The binder covered the exposed edge of a beta sheet on its target, an EspG family protein, along with the loops and short helices beside it. This surface offered backbone groups for strand pairing, a patch of leucines, and charged residues around the rim.

Target sequence: MSNTPMAANPLTRAVLEIDEYASGLGWDQPARLFALVDTARLRAQEPGLAAQLGLRDEPETTGLTPIEQEEIPAGKPLDEFLGTIAWPDAVAGCALTVERLMLPPSAEASVPEGLSEKKLTQWVAQHPDRQEVRMTVAVLRDGTRDSALRLREKDSPTEVLTGGALVPGLAEALSATFED

Starting minibinder, 66 residues: MKLIELFSYNKGGNRYHVYVDDDGEFYIYDAATRKLRRLSEKEMMELLEEFILNIENLLKEIFKDR

Here is the predicted structure of the unmutated complex.
Amino acid sequence: MSNTPMAANPLTRAVLEIDEYASGLGWDQPARLFALVDTARLRAQEPGLAAQLGLRDEPETTGLTPIEQEEIPAGKPLDEFLGTIAWPDAVAGCALTVERLMLPPSAEASVPEGLSEKKLTQWVAQHPDRQEVRMTVAVLRDGTRDSALRLREKDSPTEVLTGGALVPGLAEALSATFED
Amino acid sequence: MKLIELFSYNKGGNRYHVYVDDDGEFYIYDAATRKLRRLSEKEMMELLEEFILNIENLLKEIFKDR
């Protein structure tokens, strides 16, 4: 039996859906970008696509359907890639799943200042307290945001951390894809 | 008393919600027992360490528009 709230709002449900999808693929995956589209609108206006995406014919139980986008180039900085994105009006929001190496707070004070991004990544990768984290971050055009985090060491069906403020840098970068 | 959620998590098949109030005090809600209690600073530091969270960044984000 699960104690997870059944009345989670549509954005939270989409985040958890993407997180579960990513969990089924395992770790060591590239970053993945998703469009978030109103499920009822998708089923009504694109029934063939809805069928290909495995959407059920039953009354919808979530307001948003994640639609995975083309692969993100592995050699390009993520923020640079996101700067190239423009969404059609029908897209209500977007989401990203990405794996990062992170350090717990007790180790963060030891990080040398002034390292390039590449050298910082190398330094963190060699730290004994490093943790592999999968982040799923989602934003809507109306400014709402949510995210889910999993630690590789604790990767189980029930051990997920959620909150709208967990990954503010990525949330801001995703929100910027809707600005003109 | 107004409580603002910082994050929530699952552990041992149970759901917990962590909040902060206007005075900077932390609280934890246990969904299984439906009890809310004060979360000590030591307990909060242990959670932040376990979940790789930076409290200054969380508070900055939570309060930037308030």
């Amino acid at each position: 039996m699960s104690n997870t709230p059944m009345a989670a709002n549509p954005l939270t449900r989409a985040v958890l859906e993407i997180d579960e999808y990513a969990s089924g693929l395992g770790w060591d995956q590239p970053a993945r970008l998703f469009a978030l589209v109103d499920t009822a609108r998708l089923r009504a206006q694109e029934p063939g696509l809805a069928a290909q995406l495995g959407l059920r014919d039953e009354p919808e139980t979530t307001g948003l359907t994640p639609i995975e986008q083309e692969e993100i180039p592995a050699g390009k900085p993520l923020d640079e890639f996101l700067g190239t994105i423009a969404w059609p009006d029908a897209v209500a929001g977007c989401a990203l799943t990405v794996e990062r190496l992170m350090l717990p707070p007790s180790a963060e004070a030891s990080v040398p200042e002034g390292l390039s991004e590449k050298k910082l990544t190398q330094w963190v990768a060699q730290h004994p307290d490093r943790q592999e984290v999968r982040m799923t971050v989602a934003v809507l055009r109306d400014g709402t945001r949510d995210s889910a985090l999993r630690l590789r060491e604790k990767d189980s069906p029930t051990e997920v951390l959620t909150g709208g403020a967990l990954v503010p840098g990525l949330a801001e970068a995703l929100s910027a894809t809707f600005e003109d | 008393m107004k409580l603002i959620e910082l994050f929530s998590y699952n552990k041992g098949g149970n759901r917990y919600h962590v909040y902060v109030d206007d005075d900077g005090e932390f609280y934890i809600y246990d969904a299984a027992t439906r009890k809310l209690r004060r979360l000590s600073e030591k307990e909060m530091m242990e959670l932040l360490e376990e979940f790789i969270l930076n409290i200054e960044n969380l508070l900055k984000e939570i309060f930037k528009d308030r």

The binder's first strand paired with target Val160 and Thr162, its first helix reached toward target Pro104 and Lys154, and its second helix lay over target Ala165. Every structure and binding outcome here was computed, and none came from a measurement. A script made each mutant from the best design so far, called the working design.

## Mutant 1: Y9L

Binder Tyr9, in the first strand, rested against target Leu161. Replacing it with leucine left predicted binding about the same, and the substitution was not kept. Leu9 touched the same target residue, suggesting that an aromatic ring was unnecessary here.

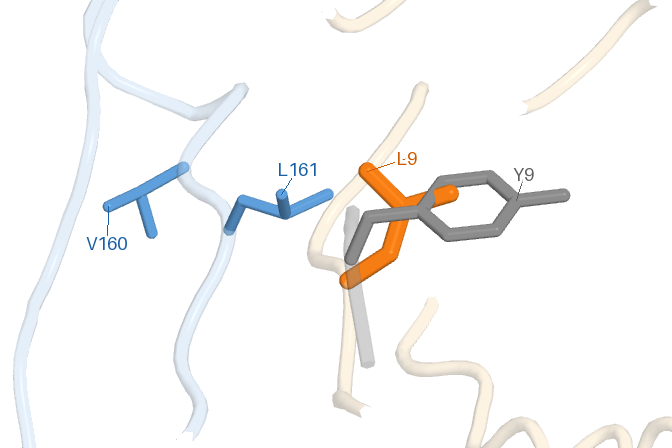
Y9L beside target Val160 and Leu161, with the old side chain gray, the new one orange and target residues blue. These views use one predicted model apiece and draw its polar contacts as dashes; some don't hold up in repeat predictions, and the text doesn't count them.

## Mutant 2: L6Q/R15L/F51V/K64I

Binder Leu6 grazed the target, Arg15 hydrogen-bonded to target Thr162, Phe51 lay against target Leu161, and Lys64 formed a salt bridge with target Glu172. The mutant came out far behind in the prediction. It could not be placed reliably, perhaps because it gave up polar partners and hydrophobic bulk together.

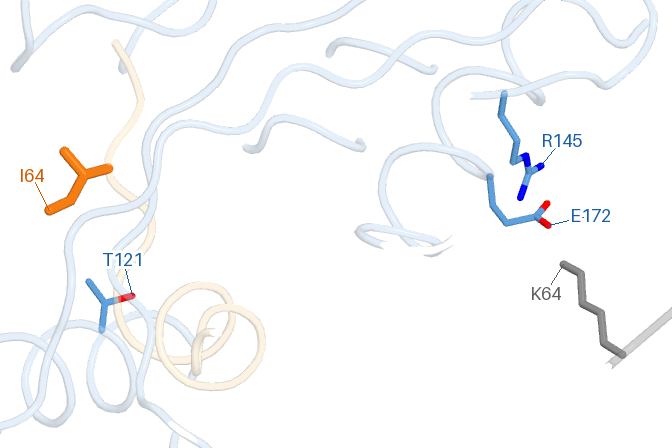
K64I, overlaid on the working design's pose, with target Thr121, Arg145 and Glu172.

## Mutant 3: E49S/E50W/L58V/I62M

In the binder's first helix, Glu49 hydrogen-bonded to target Ser106 and Glu50 paired with target Lys154. In its second, Leu58 and Ile62 covered target Ala165. These substitutions were predicted to destabilize the complex severely. With both helices altered and no dependable binding arrangement, the cause could not be traced.

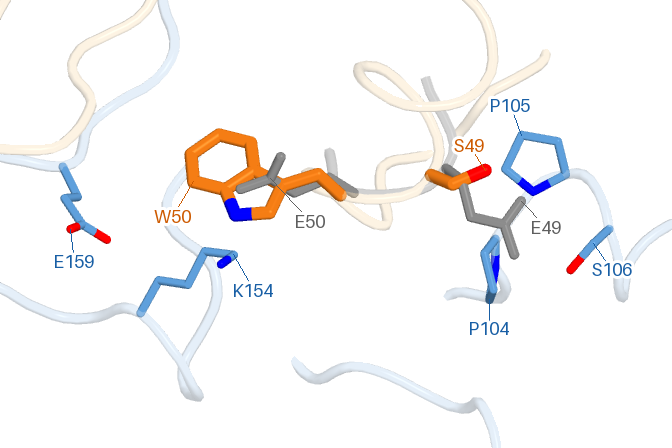
E50W and E49S, superimposed on the working design's pose, with target Pro104, Pro105, Ser106, Lys154 and Glu159.

## Mutant 4: Y9L/N14S/A32S

Binder Tyr9 contacted target Leu161, while Asn14 in the second strand and Ala32 in a loop had no consistent partner. The prediction put this mutant about level with the working design, which stayed in place. Leu9 preserved the contact, and neither serine engaged the target.

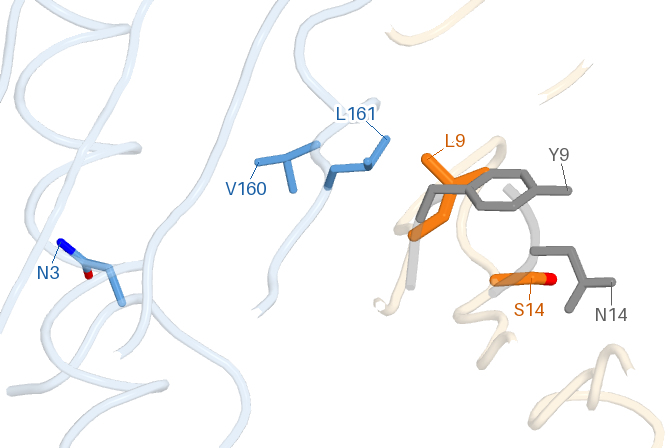
Y9L and N14S with target Asn3, Val160 and Leu161.

## Mutant 5: I62F

Ile62, in the binder's second helix, sat against target Ala165. With phenylalanine there, the binder was predicted to bind more weakly. Its placement was uncertain, but a large, rigid ring may have fitted poorly where the helix met the target loop.

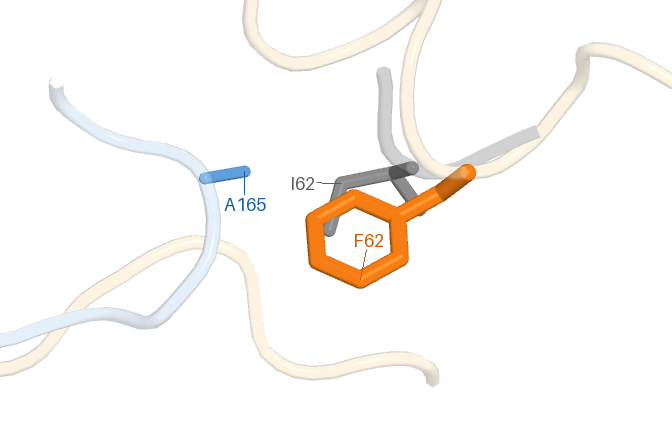
I62F with target Ala165.

## Mutant 6: R15T/E49M/E61V

Binder Arg15 and Glu49 hydrogen-bonded to target Thr162 and Ser106, respectively, and binder Glu61 formed a salt bridge with target Arg145. Replacing all three was expected to reduce affinity sharply. No trustworthy complex emerged, plausibly because the new side chains could not reproduce those polar interactions.

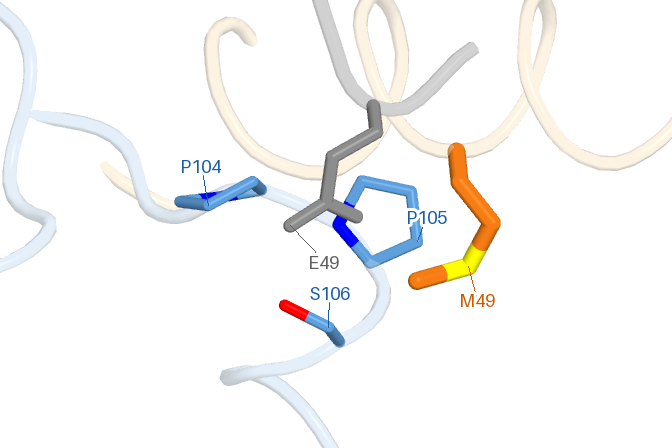
E49M, overlaid on the working design's pose, with target Pro104, Pro105 and Ser106.

## Mutant 7: F51D/I52L

Binder Phe51 touched target Leu161, and the following loop residue, Ile52, nestled among target Met102, Leu103, Pro104, Gln131 and Leu151. Much weaker binding was predicted for this pair. The model gave no reliable contacts. Putting a charged aspartate against a leucine patch was a likely cost, though I52L was not tested separately.

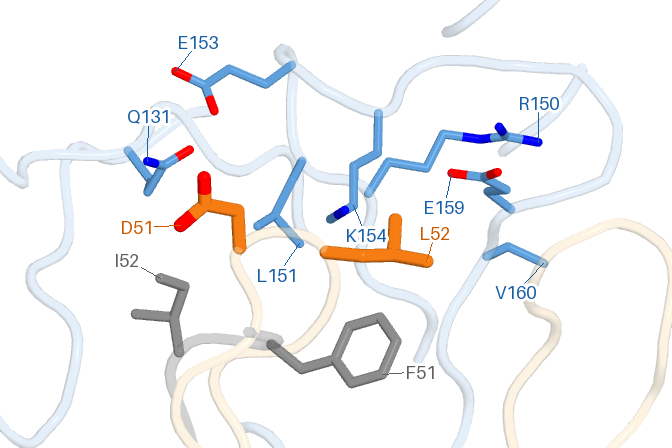
I52L and F51D, superimposed on the working design's pose, with target residues including Gln131, Leu151, Lys154 and Glu159.

## Mutant 8: Y9L/F51Y

Binder Tyr9 and Phe51 both leaned on target Leu161. This mutant came out ahead in the prediction and became the working design.

Tyr51 kept that contact, reached target Lys154 and Glu159, and hydrogen-bonded to the glutamate. Since Y9L alone had made little difference, the gain pointed to F51Y. Its hydroxyl probably found a polar partner at the rim while the ring went on covering the leucine.

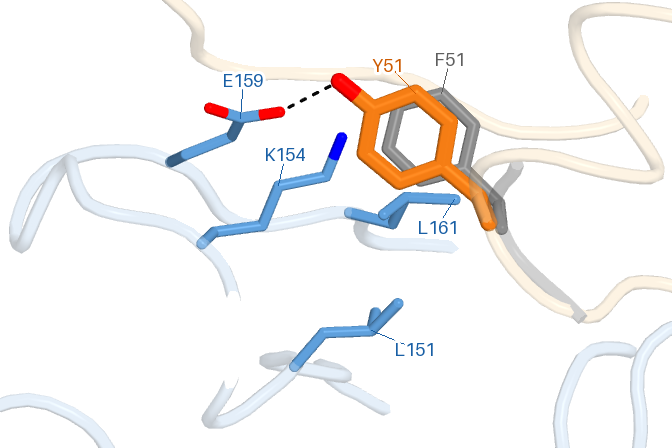
F51Y with target Leu151, Lys154, Glu159 and Leu161.

## Mutant 9: N10I/E50P/I52G

Binder Asn10 paired through its backbone with target Val160. Binder Glu50 formed a salt bridge with target Lys154 but lay near the like-charged Glu159, and binder Ile52 contacted the surface around target Met102. Together, the substitutions were predicted to stabilize the complex, and all were carried forward.

Ile10 met target Leu16 and made backbone hydrogen bonds with target Glu159 and Val160. Pro50 and Gly52 only brushed the surface, while binder Tyr51 gained contact with target Leu149 and Arg150. Better strand pairing, less repulsion and a reseated tyrosine may have outweighed the lost interactions, but their shares could not be separated.

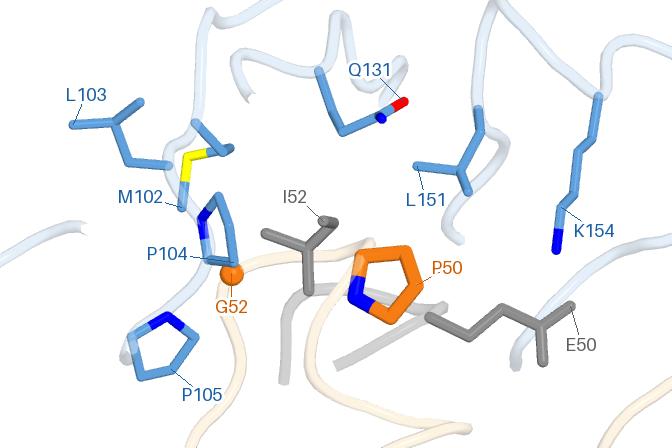
I52G and E50P with target Met102 through Pro105, Gln131, Leu151 and Lys154.

## Mutant 10: F7W/Y51S

Binder Phe7 rested on target Leu161, and Tyr51 now spanned target Leu149, Arg150, Leu151 and Leu161. A large reduction in affinity was expected from this mutant, which found no convincing position on the target. Serine was probably too small to cover the patch, and tryptophan may also have crowded the paired strands.

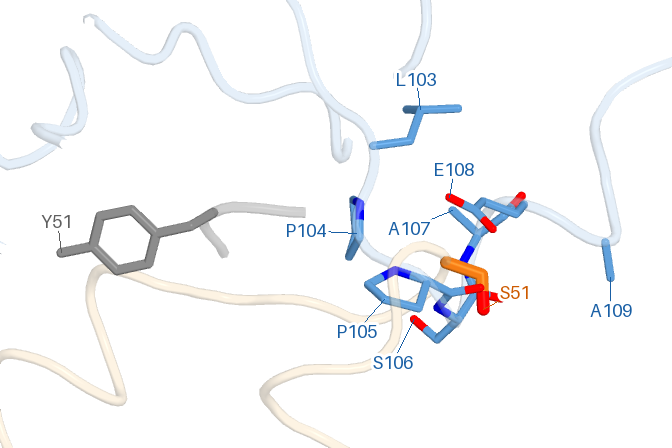
Y51S, overlaid on the working design's pose, with target Leu103 through Ala109.

## Mutant 11: R15K/L48F/E49M

Binder Arg15 now touched target Pro5, and Leu48 grazed target Leu161. Binder Glu49 lay against target Pro104 and Pro105 while hydrogen-bonding to Ser106. In the prediction, this combination came out behind.

Phe48 gained packing against target Leu161 and Leu166, but Lys15 and Met49 scarcely reached the target, and binder Lys64 lost its salt bridge. The added hydrophobic contact apparently did not repay those losses.

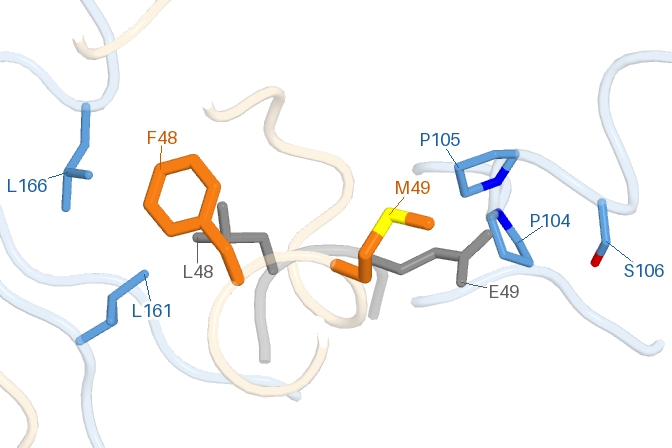
E49M and L48F with target Pro104, Pro105, Ser106, Leu161 and Leu166.

## Mutant 12: Y51H/L53M

Binder Tyr51 covered the target's leucine patch, while Leu53, in the loop between the helices, contacted target Leu149 and Leu166. The mutant was predicted to bind far more weakly. Met53 kept both partners, and His51 lost only target Arg150. A smaller, more polar ring may have suited the leucines poorly, though the contacts did not explain so large a drop.

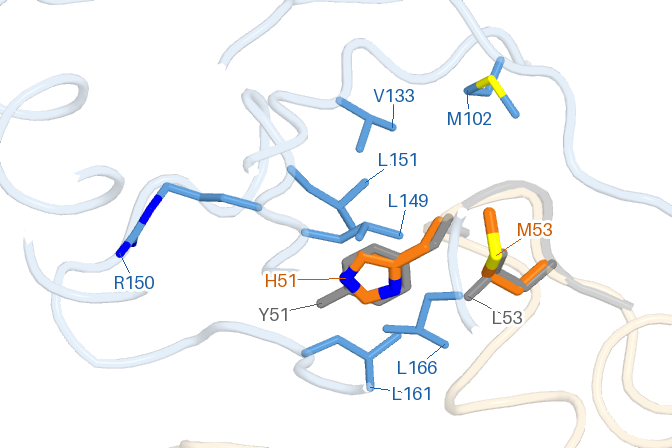
Y51H and L53M with target residues including Leu149, Arg150, Leu151, Leu161 and Leu166.

## Mutant 13: E5P/A31E/E49D/L53I

Binder Glu5, in the first strand, and Ala31, in a loop, had no lasting target contact. Glu49 engaged target Pro104 through Ser106, and Leu53 touched target Leu149 and Leu166. This set was expected to enhance affinity and joined the working design.

Asp49 stayed against the prolines but lost the hydrogen bonds, and Ile53 retained only target Leu166. Binder Pro5 remained off the interface, and Glu31 skimmed target Met6. These contacts offered no clear reason for the gain.

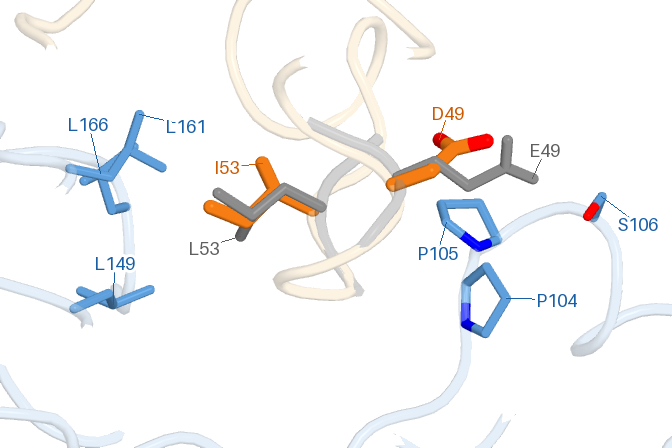
E49D and L53I with target Pro104, Pro105, Ser106, Leu149, Leu161 and Leu166.

## Mutant 14: K35E

Lys35, in the binder's fourth strand, had no regular partner on the target. Reversing its charge was predicted to make the binder bind more tightly, so the substitution was kept. Glu35 made no persistent contact either. Longer-range electrostatics or an effect on the binder's own fold might have been responsible.

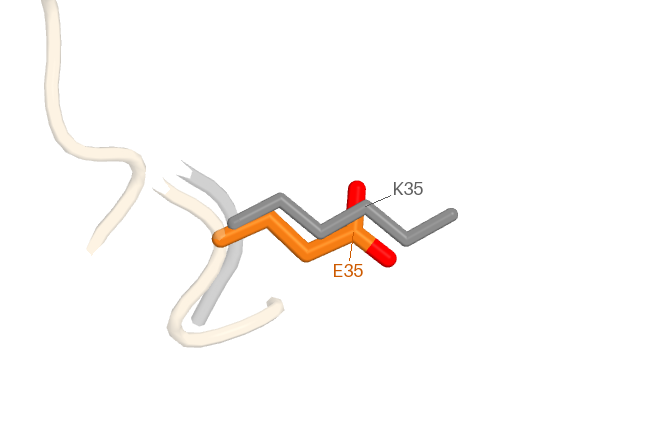
K35E, with no target residue near enough to be drawn.

## Mutant 15: F7D/S8P

Binder Phe7 lay on target Leu161, and Ser8 paired backbone to backbone with target Thr162. The predicted effect was a strong destabilization of the complex, with no well-defined docking. Either substitution could have disrupted the strand: aspartate put a charge beside a leucine, and proline lacked the amide hydrogen used in sheet pairing.

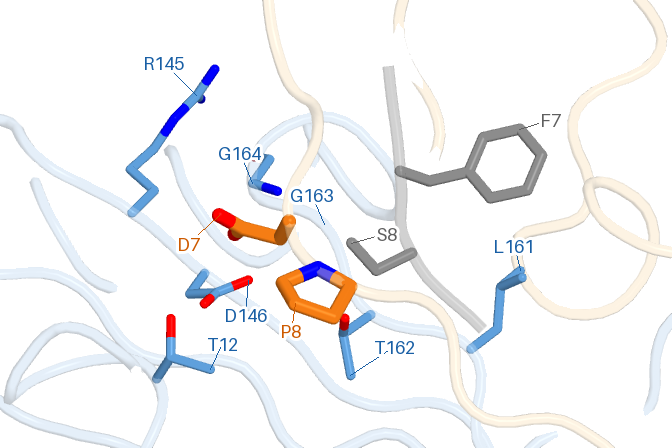
F7D and S8P, superimposed on the working design's pose, with target residues including Arg145, Asp146, Leu161 and Thr162.

## Mutant 16: L58F

Leu58, in the binder's second helix, touched target Ala165. Phenylalanine left the expected affinity essentially unchanged and was not adopted. The ring also reached target Leu166, so this site seemed to have room for extra bulk without rewarding it.

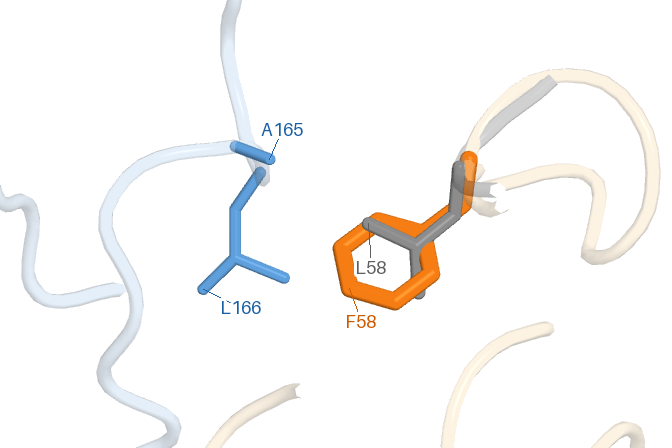
L58F with target Ala165 and Leu166.

## Mutant 17: E31Y/P50S

Binder Glu31 had no firm target contact, whereas Pro50 had by now settled against target Leu151. The prediction placed this mutant far behind. Tyr31 stayed off the interface, Ser50 hardly met the target, and binder Asp49 and Tyr51 lost target Pro105 and Arg150, respectively. Proline may have held this stretch in shape, although E31Y could also have contributed.

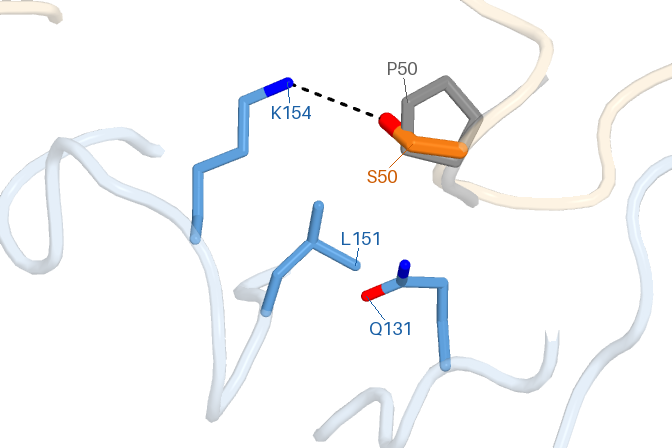
P50S with target Gln131, Leu151 and Lys154.

## Mutant 18: R15S/L58R

Binder Arg15 lightly brushed target Thr12, Leu16 and Thr162, and Leu58 rested on target Ala165. Changing both was expected to reduce affinity greatly. Ser15 lost touch with the target, while Arg58 contacted target Ala165 and Leu166 and hydrogen-bonded to the alanine's backbone. A charge on this nonpolar surface may have cost more than the bond returned, or Arg15 may have mattered more than its contacts implied.

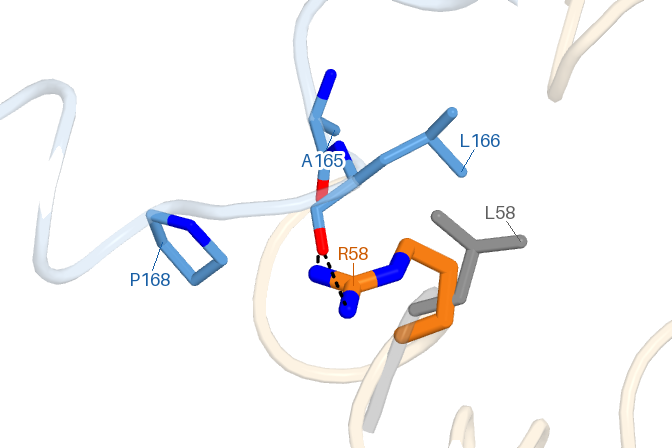
L58R with target Ala165, Leu166 and Pro168.

## The resulting design

Mutant 14 was the best design overall and came out far ahead of the start in the prediction. It carried E5P/Y9L/N10I/A31E/K35E/E49D/E50P/F51Y/I52G/L53I, and its interface was modelled with confidence.

Final sequence: MKLIPLFSLIKGGNRYHVYVDDDGEFYIYDEATRELRRLSEKEMMELLDPYGINIENLLKEIFKDR

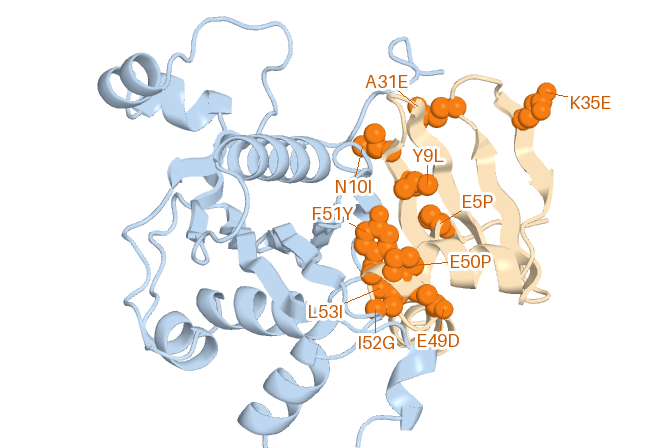
The whole final complex, with the target pale blue, the binder pale orange and side chains that differ from the start as orange spheres.

## What this target wants from a binder

The predictions favored a binder strand paired with the target's sheet edge, with the backbones of positions 8 and 10 bonded to target Thr162 and Val160. Hydrophobic side chains accompanied that pairing: Phe7 and either leucine or tyrosine at 9 against target Leu161, and Ile10 against target Leu16.

The clearest side-chain preference at the interface was tyrosine at binder position 51, which came to cover target Leu149, Arg150, Leu151 and Leu161. It was best framed by Asp49, Pro50, Gly52 and Ile53, though these arrived only in combinations. Along the second helix, the favored design kept leucine at 58 (phenylalanine did about as well) and isoleucine at 62 over target Ala165, with Glu61 and Lys64 opposite target Arg145 and Glu172. Away from the interface, glutamate was preferred to lysine at 35.

The predictions argued against phenylalanine at binder position 62. Less directly, since the evidence came from combined substitutions, they also disfavored proline at 8, charges at 7, 51 or 58, smaller side chains at 51, and the loss of Arg15 or of the acidic residue at 49.